# Single swaps in a minibinder against a Bacteroidota GIN domain protein

The target is an auto-transporter adhesin head GIN domain-containing protein from Bacteroidota, and the sequence used may be just one domain of it. The binding site is a surface of β-strands bordered by loops and a short helical stretch. All structures and binding outcomes described here are computed, and none comes from an assay.

Target sequence: MKKIILFLLITLNIGFIYGQTDGVSIIINNNKDIIETELNKTITFYIKGLSVSEIDRFKSGLKQIQGIKLHFLTLTNQQLNVANGKIEMTKTYDKKQLITFLGKYNIKEIVINGKPKTVKDFFYKKENGQLITK

Starting minibinder, 75 residues: MSLPEKIKQKAIRMAKNGADAEAIIKYVQQAFKDNKFSDEEITQVINPAAEIIMIKFYRNGEEVKQQLIDFAKSQ

Backbone model:
């Protein structure tokens, strides 16, 4: 009895690990969607892989990060689980808190101009030229 | 439902059913061959199609848009 229960728990956990979805991806269409000034950085992005209920939690979590202002996060394609959003980050935003938050949602990559980057490479390596959006 | 919206919905179904990016692009191009669209309707067709291809296939959305714009202008 006890060994069978442990085996089922181990099997369930292994299946959970191997059966998890590919995770959530953030997609920035091109460098023009990243606007950096001396005061702030603004990013327009898409996010795929979040259910409707997860979108609400993701929205709420972004609002809790120090130095982050969420302008909007809106489902653009419910059938493909896609939302479009825009955040503003002050120069003093809590980068570690943001990276930890993204990891909580299993976001492993940010795709820019069709090229994937790890979350760490995006935040610790200057990636973009300066772009102006009207 | 408008024709641009019907095209969008079919592109979504194609993506969900395993069509690749080229199949979706060719479908939209065929719609431009078969129909006369106003400039606004052209935009209404192109923007969702480019979004689907960018999101699903990680293609550059601006490049896809430009490809479809160039095709629509040639019709």
């Amino acid at each position: 009895m006890k060994k069978i229960i442990l085996f089922l728990l181990i099997t369930l956990n292994i299946g959970f690990i191997y059966g998890q979805t590919d995770g959530v991806s953030i997609i920035i269409n091109n460098n023009k969607d990243i606007i950096e000034t001396e005061l702030n950085k603004t990013i327009t992005f898409y996010i795929k892989g979040l259910s409707v209920s997860e979108i609400d939690r993701f929205k709420s979590g972004l609002k809790q990060i120090q130095g982050i202002k969420l302008h909007f996060l809106t489902l653009t394609n419910q059938q493909l689980n896609v939302a479009n959003g825009k955040i503003e980050m002050t120069k003093t935003y809590d980068k570690k808190q943001l990276i930890t938050f993204l990891g909580k949602y299993n976001i492993k990559e940010i795709v820019i101009n069709g090229k994937p980057k790890t979350v760490k490479d995006f935040f610790y390596k200057k990636e973009n030229g300066q772009l102006i959006t009207k | 439902m408008s024709l641009p919206e019907k095209i969008k919905q079919k592109a979504i179904r194609m993506a969900k059913n395993g069509a690749d990016a080229e199949a979706i692009i060719k479908y939209v191009q065929q719609a431009f061959k078969d129909n006369k669209f106003s400039d606004e309707e052209i935009t209404q067709v192109i923007n969702p199609a480019a979004e689907i291809i960018m999101i699903k296939f990680y293609r550059n959305g601006e490049e896809v848009k430009q490809q479809l714009i160039d095709f629509a202008k040639s019709q």

In the starting model, binder helix 1 lies against the target's Gln79 and Leu80. Helix 3 covers a largely hydrophobic patch formed by target Ile27, Tyr46 and Val82, with Lys48 alongside. The following loop and helix 4 reach target Glu109, Val111 and Asn29. Each variant makes one swap in the template, meaning the best design so far, and is compared with it.

## I12S

Binder Ile12, in helix 1, rests against the target's Gln79. I12S merits attention because it is predicted to improve binding greatly.

Ser12 hydrogen-bonds to target Asn77 and contacts Gln79 and Leu80. Nearby, binder Lys8 gains a hydrogen bond to the Thr76 backbone, Gln9 gains a backbone hydrogen bond with Gln79, and Ala15 meets Leu80, which Lys16 largely leaves. A small polar side chain probably lets the helix settle closer to the target. I12S is carried into the template.

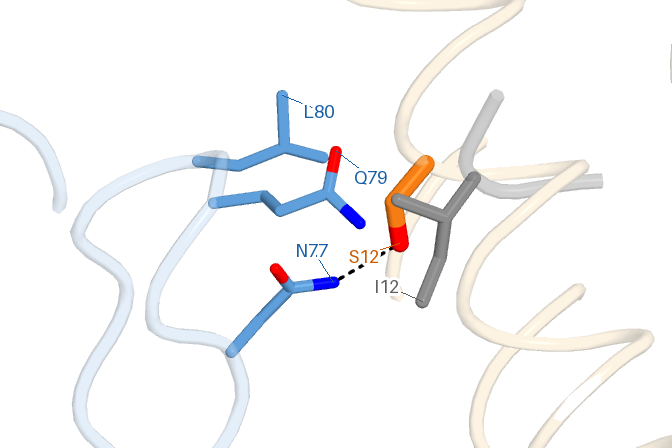
I12S, with the old side chain in gray, the new one in orange and target Asn77, Gln79 and Leu80 in blue. In every panel, a dashed line is a polar contact in that particular model; the text goes by what most predictions agree on, which may be fewer bonds.

## K8T

Binder Lys8, in helix 1, hydrogen-bonds to the backbone of target Thr76. Predicted binding deteriorates after K8T.

Thr8 makes no lasting contact with the target, probably because it is too short to span the gap that lysine bridges. The template keeps Lys8.

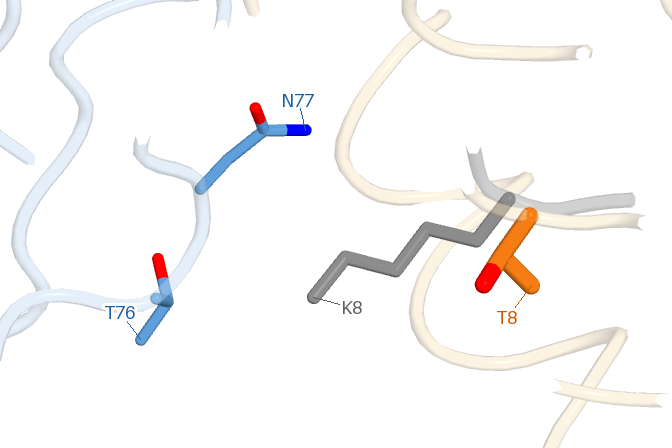
K8T beside target Thr76 and Asn77.

## I55Y

Binder Ile55, in helix 3, sits against target Ile27, Tyr46, Lys48 and Val82, and its backbone hydrogen-bonds to Lys48. Computationally, the I55Y variant binds less favorably than the template.

Tyr55 keeps the backbone bond, gives up packing against Lys48, reaches Leu80 and hydrogen-bonds to Asn77. Binder Glu51 trades a hydrogen bond with target Thr76 for one with Tyr46. Despite its new contacts, the ring may be too bulky for this patch. Ile55 stays.

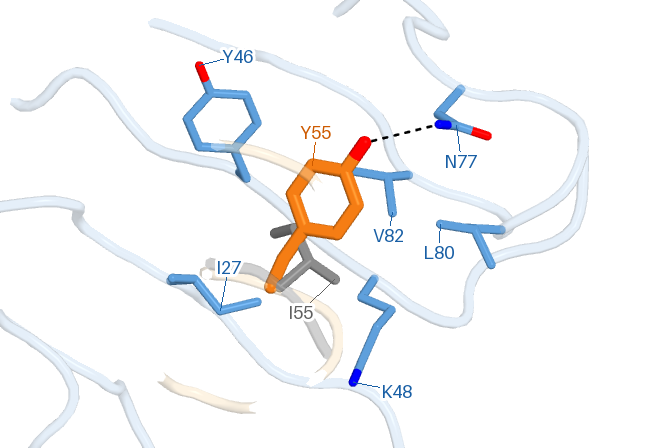
I55Y among target Ile27, Tyr46, Lys48, Asn77, Leu80 and Val82.

## S12Q

Binder Ser12 hydrogen-bonds to target Asn77 and touches Gln79 and Leu80. In this binder, S12Q sharply reduces predicted binding.

The variant cannot be placed reliably on the target. Glutamine is also polar, so its greater length is the likelier problem where helix 1 approaches closely. Ser12 stays.

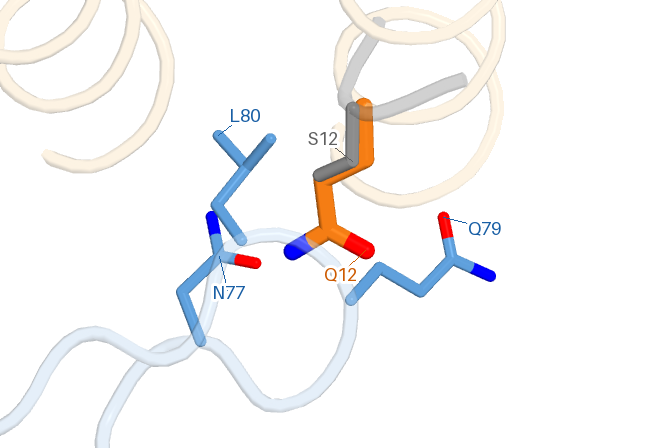
S12Q near target Asn77, Gln79 and Leu80.

## Y58Q

Binder Tyr58, in the loop after helix 3, hydrogen-bonds to target Glu109 and lies against Val111 and Gly114. Y58Q is of interest because it impairs binding in the model.

Gln58 retains only the Val111 contact. It apparently cannot replace a broad ring that both covers the surface and holds a hydroxyl within reach of the carboxylate. The swap is not kept.

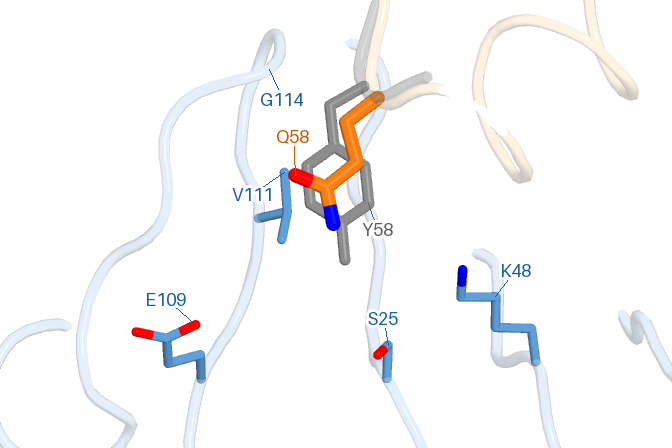
Y58Q with target Ser25, Lys48, Glu109, Val111 and Gly114.

## I55V

Binder Ile55 contacts target Ile27, Tyr46, Lys48 and Val82, with a backbone hydrogen bond to Lys48. Predicted binding improves after I55V.

Val55 preserves all of these except the packing against Lys48. No contact is gained, so the benefit is not directly explained. Together with the tyrosine result, it suggests that a compact hydrophobic side chain fits best. The template becomes I12S/I55V.

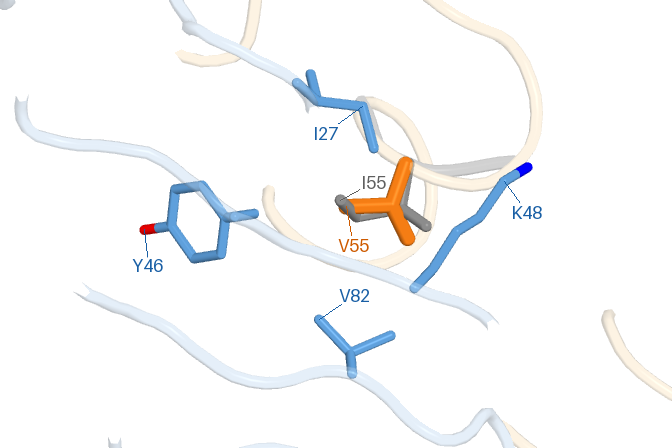
I55V among target Ile27, Tyr46, Lys48 and Val82.

## K56D

Binder Lys56, in helix 3, only grazes the target's Lys48. Computationally, the K56D variant binds far less favorably than the template.

No dependable bound arrangement emerges, although an acid near a target lysine might seem attractive. The contacts do not explain the loss, but aspartate is a poor helix former and could disturb the binder itself. Lys56 stays.

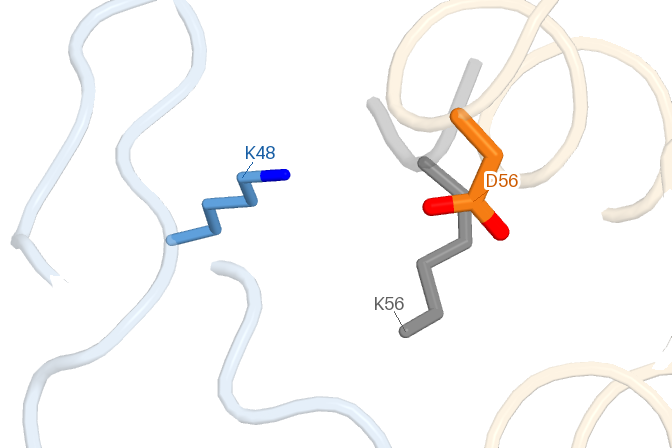
K56D, with the variant laid onto the template's pose, near target Lys48.

## N60E

Binder Asn60, in the loop before helix 4, makes marginal contact with target Asn29, Asn30 and Asn113. In this binder, N60E greatly reduces predicted binding.

The model finds no trustworthy placement for the variant. Asparagine readily adopts turn conformations, so a longer side chain may upset the loop's shape or fit, and the added charge may contribute. Asn60 stays.

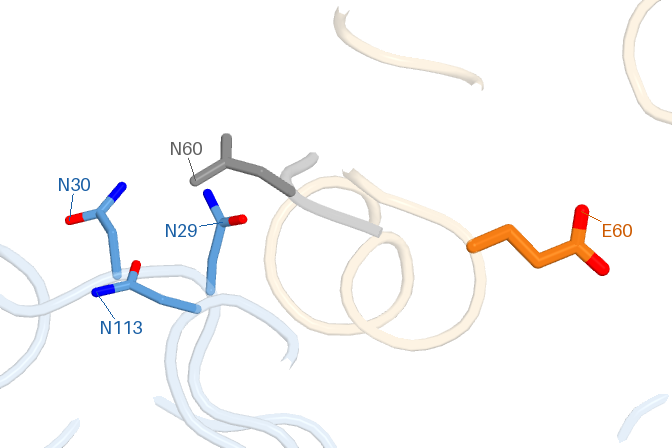
N60E, with the variant laid onto the template's pose, near target Asn29, Asn30 and Asn113.

## K8L

Binder Lys8 donates a hydrogen bond to the target's Thr76 backbone. K8L is notable because it is predicted to impair binding.

Leu8, like threonine, forms no persistent target contact. The position seems to need both reach and a hydrogen-bond donor, and leucine has no donor in its side chain. Lys8 is retained.

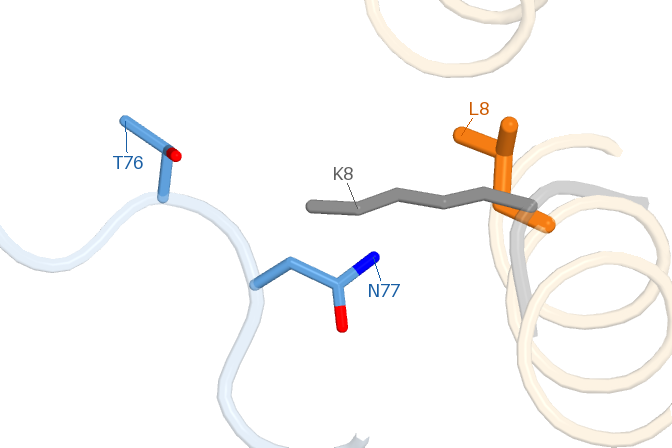
K8L beside target Thr76 and Asn77.

## S12Q in the I12S/I55V template

Here binder Ser12 hydrogen-bonds to target Asn77 and touches Gln79. Predicted binding deteriorates severely after S12Q.

Again the variant has no reliable position on the target. Shortening residue 55 seemingly makes no room for glutamine in helix 1, and Ser12 stays.

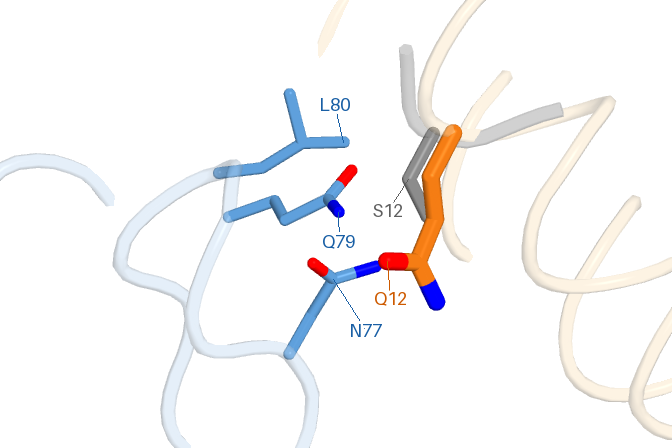
S12Q in the I12S/I55V template, near target Asn77, Gln79 and Leu80.

## G61P

Binder Gly61, at the start of helix 4, forms a backbone hydrogen bond with target Asn29. Computationally, the G61P variant binds comparably to the template.

Pro61 rests against Asn29 in place of that bond. Binder Tyr58 gains contact with target Ile27, while Val55 loses contact with Tyr46. These changes may offset one another, and proline is often tolerated where a helix begins. The template keeps Gly61.

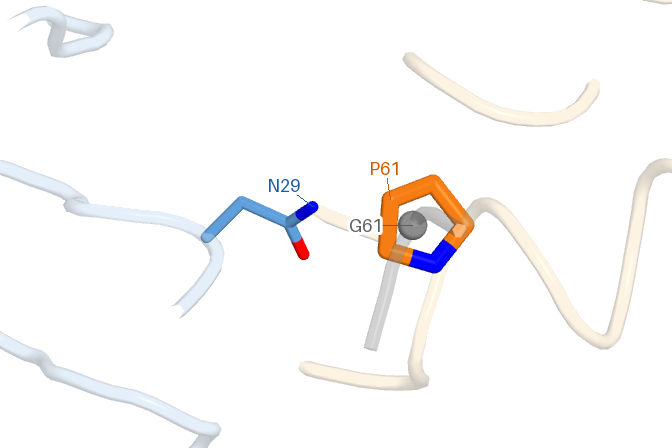
G61P beside target Asn29.

## R13Y

Binder Arg13, in helix 1, lightly brushes target Gln79. In this binder, R13Y leaves predicted binding essentially unaltered.

Tyr13 makes a backbone hydrogen bond with Gln79. That bond does not require the ring, which suggests that the side chain matters little here. Arg13 stays.

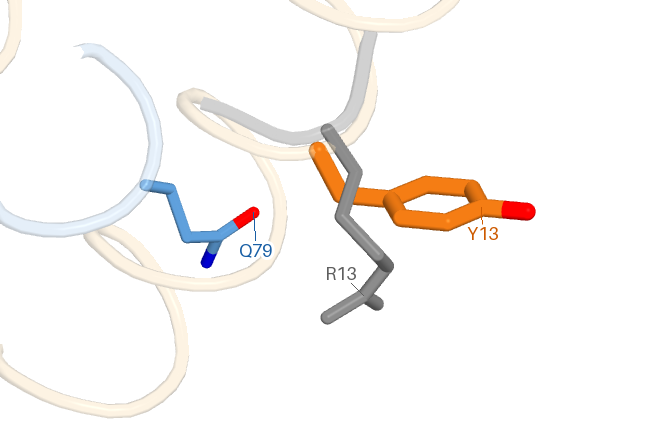
R13Y beside target Gln79.

## K16W

Binder Lys16, further along helix 1, has only faint contact with target Gln79 and Leu80. K16W is worth noting because it is predicted to impair binding.

Trp16 lies against both residues, but binder Gln9 loses its backbone and side-chain hydrogen bonds with Gln79. The large indole probably gains its packing at the expense of this polar anchor. The swap is not kept.

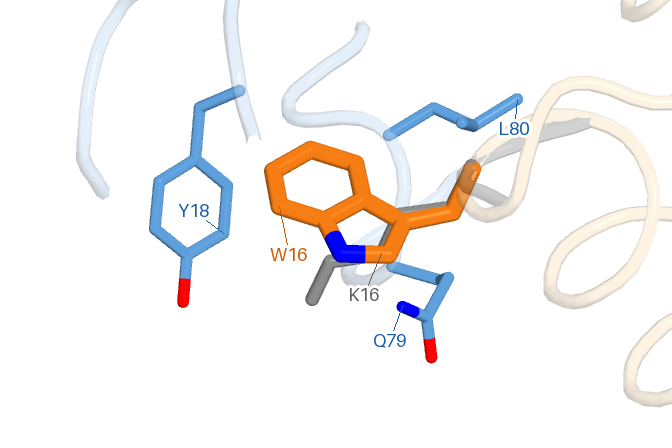
K16W, with the old binder laid onto the new pose, near target Tyr18, Gln79 and Leu80.

## Y58Q in the I12S/I55V template

Binder Tyr58 now hydrogen-bonds to target Ser25 as well as Glu109, and covers Val111 and Gly114. Modelled binding deteriorates after Y58Q.

As before, Gln58 touches only Val111. Losing the hydrogen bonds and part of the packing is the likely cost, though this swap cannot separate the two. Tyr58 stays.

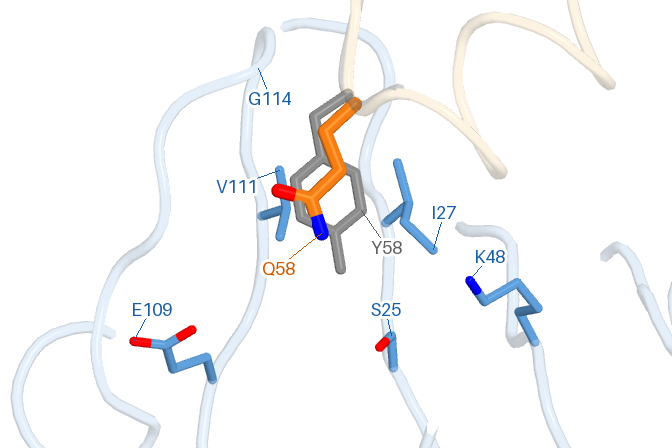
Y58Q with target Ser25, Ile27, Lys48, Glu109, Val111 and Gly114.

## S12A

Binder Ser12 contacts target Gln79 and hydrogen-bonds to Asn77. Computationally, the S12A variant binds less favorably than the template.

Ala12 fits against Gln79 and Leu80 but cannot bond to Asn77. The decline is milder than with glutamine, suggesting that small size preserves the fit while the hydroxyl adds a useful interaction. Ser12 is retained.

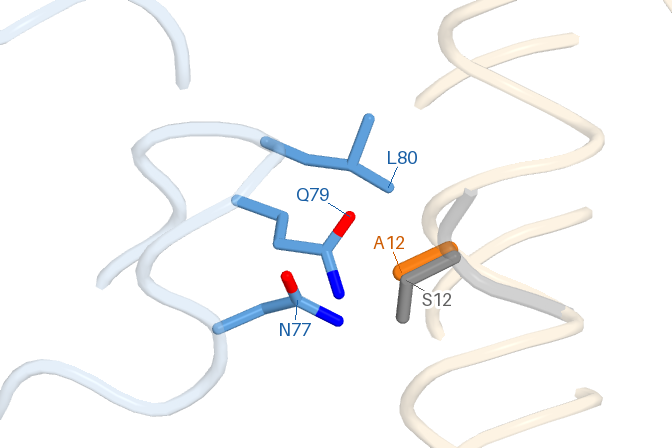
S12A near target Asn77, Gln79 and Leu80.

## N60Q

Binder Asn60 sits at the edge of contact with target Asn29, Asn30 and Asn113. In this binder, N60Q strongly reduces predicted binding.

Gln60 lies against Asn113 and hydrogen-bonds to its backbone, but the binder shifts and its Tyr58 loses contact with target Gly114. Since neutral glutamine and charged glutamate are both very costly, their shared extra length or backbone preference is a likelier cause than charge. Asn60 stays.

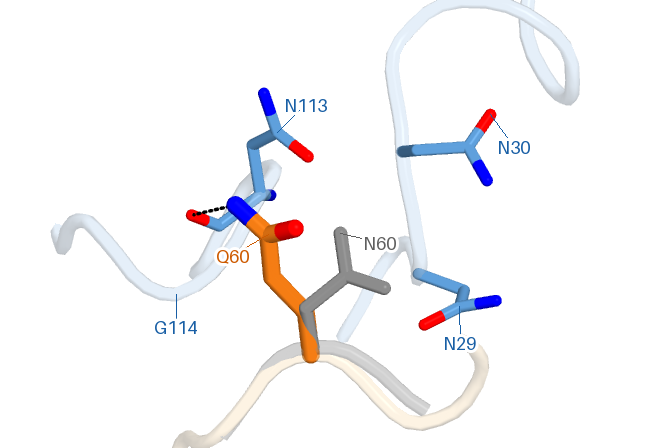
N60Q with target Asn29, Asn30, Asn113 and Gly114.

## E62D

Binder Glu62, in helix 4, only skims target Asn29 and Asn30. E62D merits attention because it is predicted to improve binding.

Asp62 hydrogen-bonds to both asparagines and forms a salt bridge with target Lys32, while binder Tyr58 gains packing against Glu109. The charge is unchanged, so the shorter side chain probably positions the carboxylate better among these donors. E62D is carried into the template.

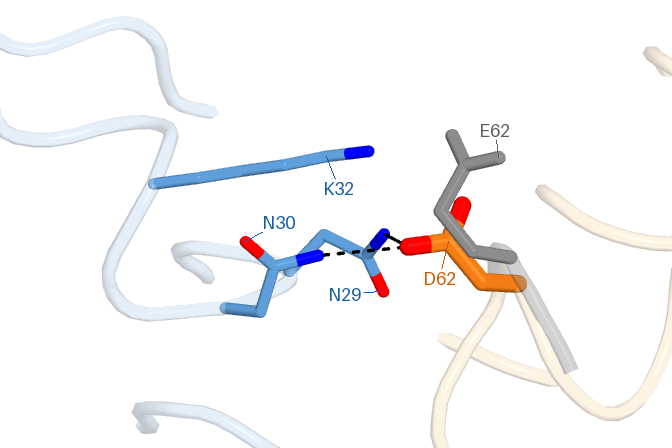
E62D with target Asn29, Asn30 and Lys32.

## The final design

The best design overall is I12S/I55V/E62D. It is predicted to bind far better than the starting design, and its interface is modelled with confidence.

Final sequence: MSLPEKIKQKASRMAKNGADAEAIIKYVQQAFKDNKFSDEEITQVINPAAEIIMVKFYRNGDEVKQQLIDFAKSQ

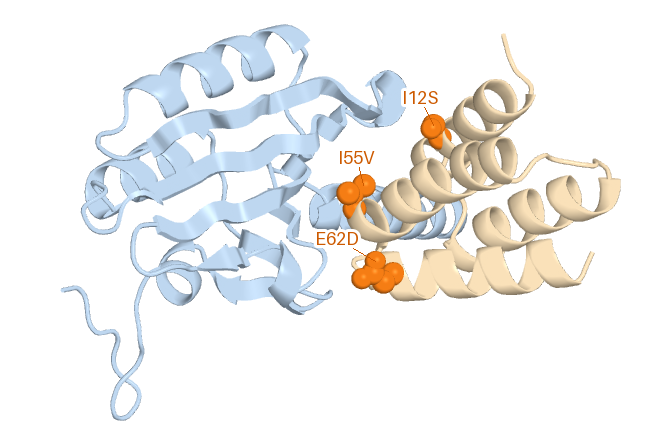
The final complex, with the target in pale blue, the binder in pale orange and the side chains changed by I12S/I55V/E62D as orange spheres.

## What the target wants from a binder

Along binder helix 1, the predictions favor a small hydroxyl-bearing residue at position 12 for target Asn77 and a long donor at position 8 for the Thr76 backbone, with Gln9 free to bond to Gln79. In helix 3, they favor a compact hydrophobic residue at position 55 against target Ile27, Tyr46 and Val82. Binder Glu51, Ile52 and Met54 also line the interface but are untested.

Beyond that helix, the predictions favor tyrosine at position 58 for target Ser25, Glu109 and Val111. They also favor asparagine at 60, which bonds to target Asn113 in the final model, and aspartate at 62 for target Asn29, Asn30 and Lys32. Positions 13 and 61 each tolerate the one swap tried.

The models disfavor large aromatics at 16 and 55, glutamine at 12 and 58, threonine or leucine at 8, aspartate at 56 and longer side chains at 60. Overall, they reward short, well-placed side chains where the binder approaches closely, and reach only where a gap must be bridged.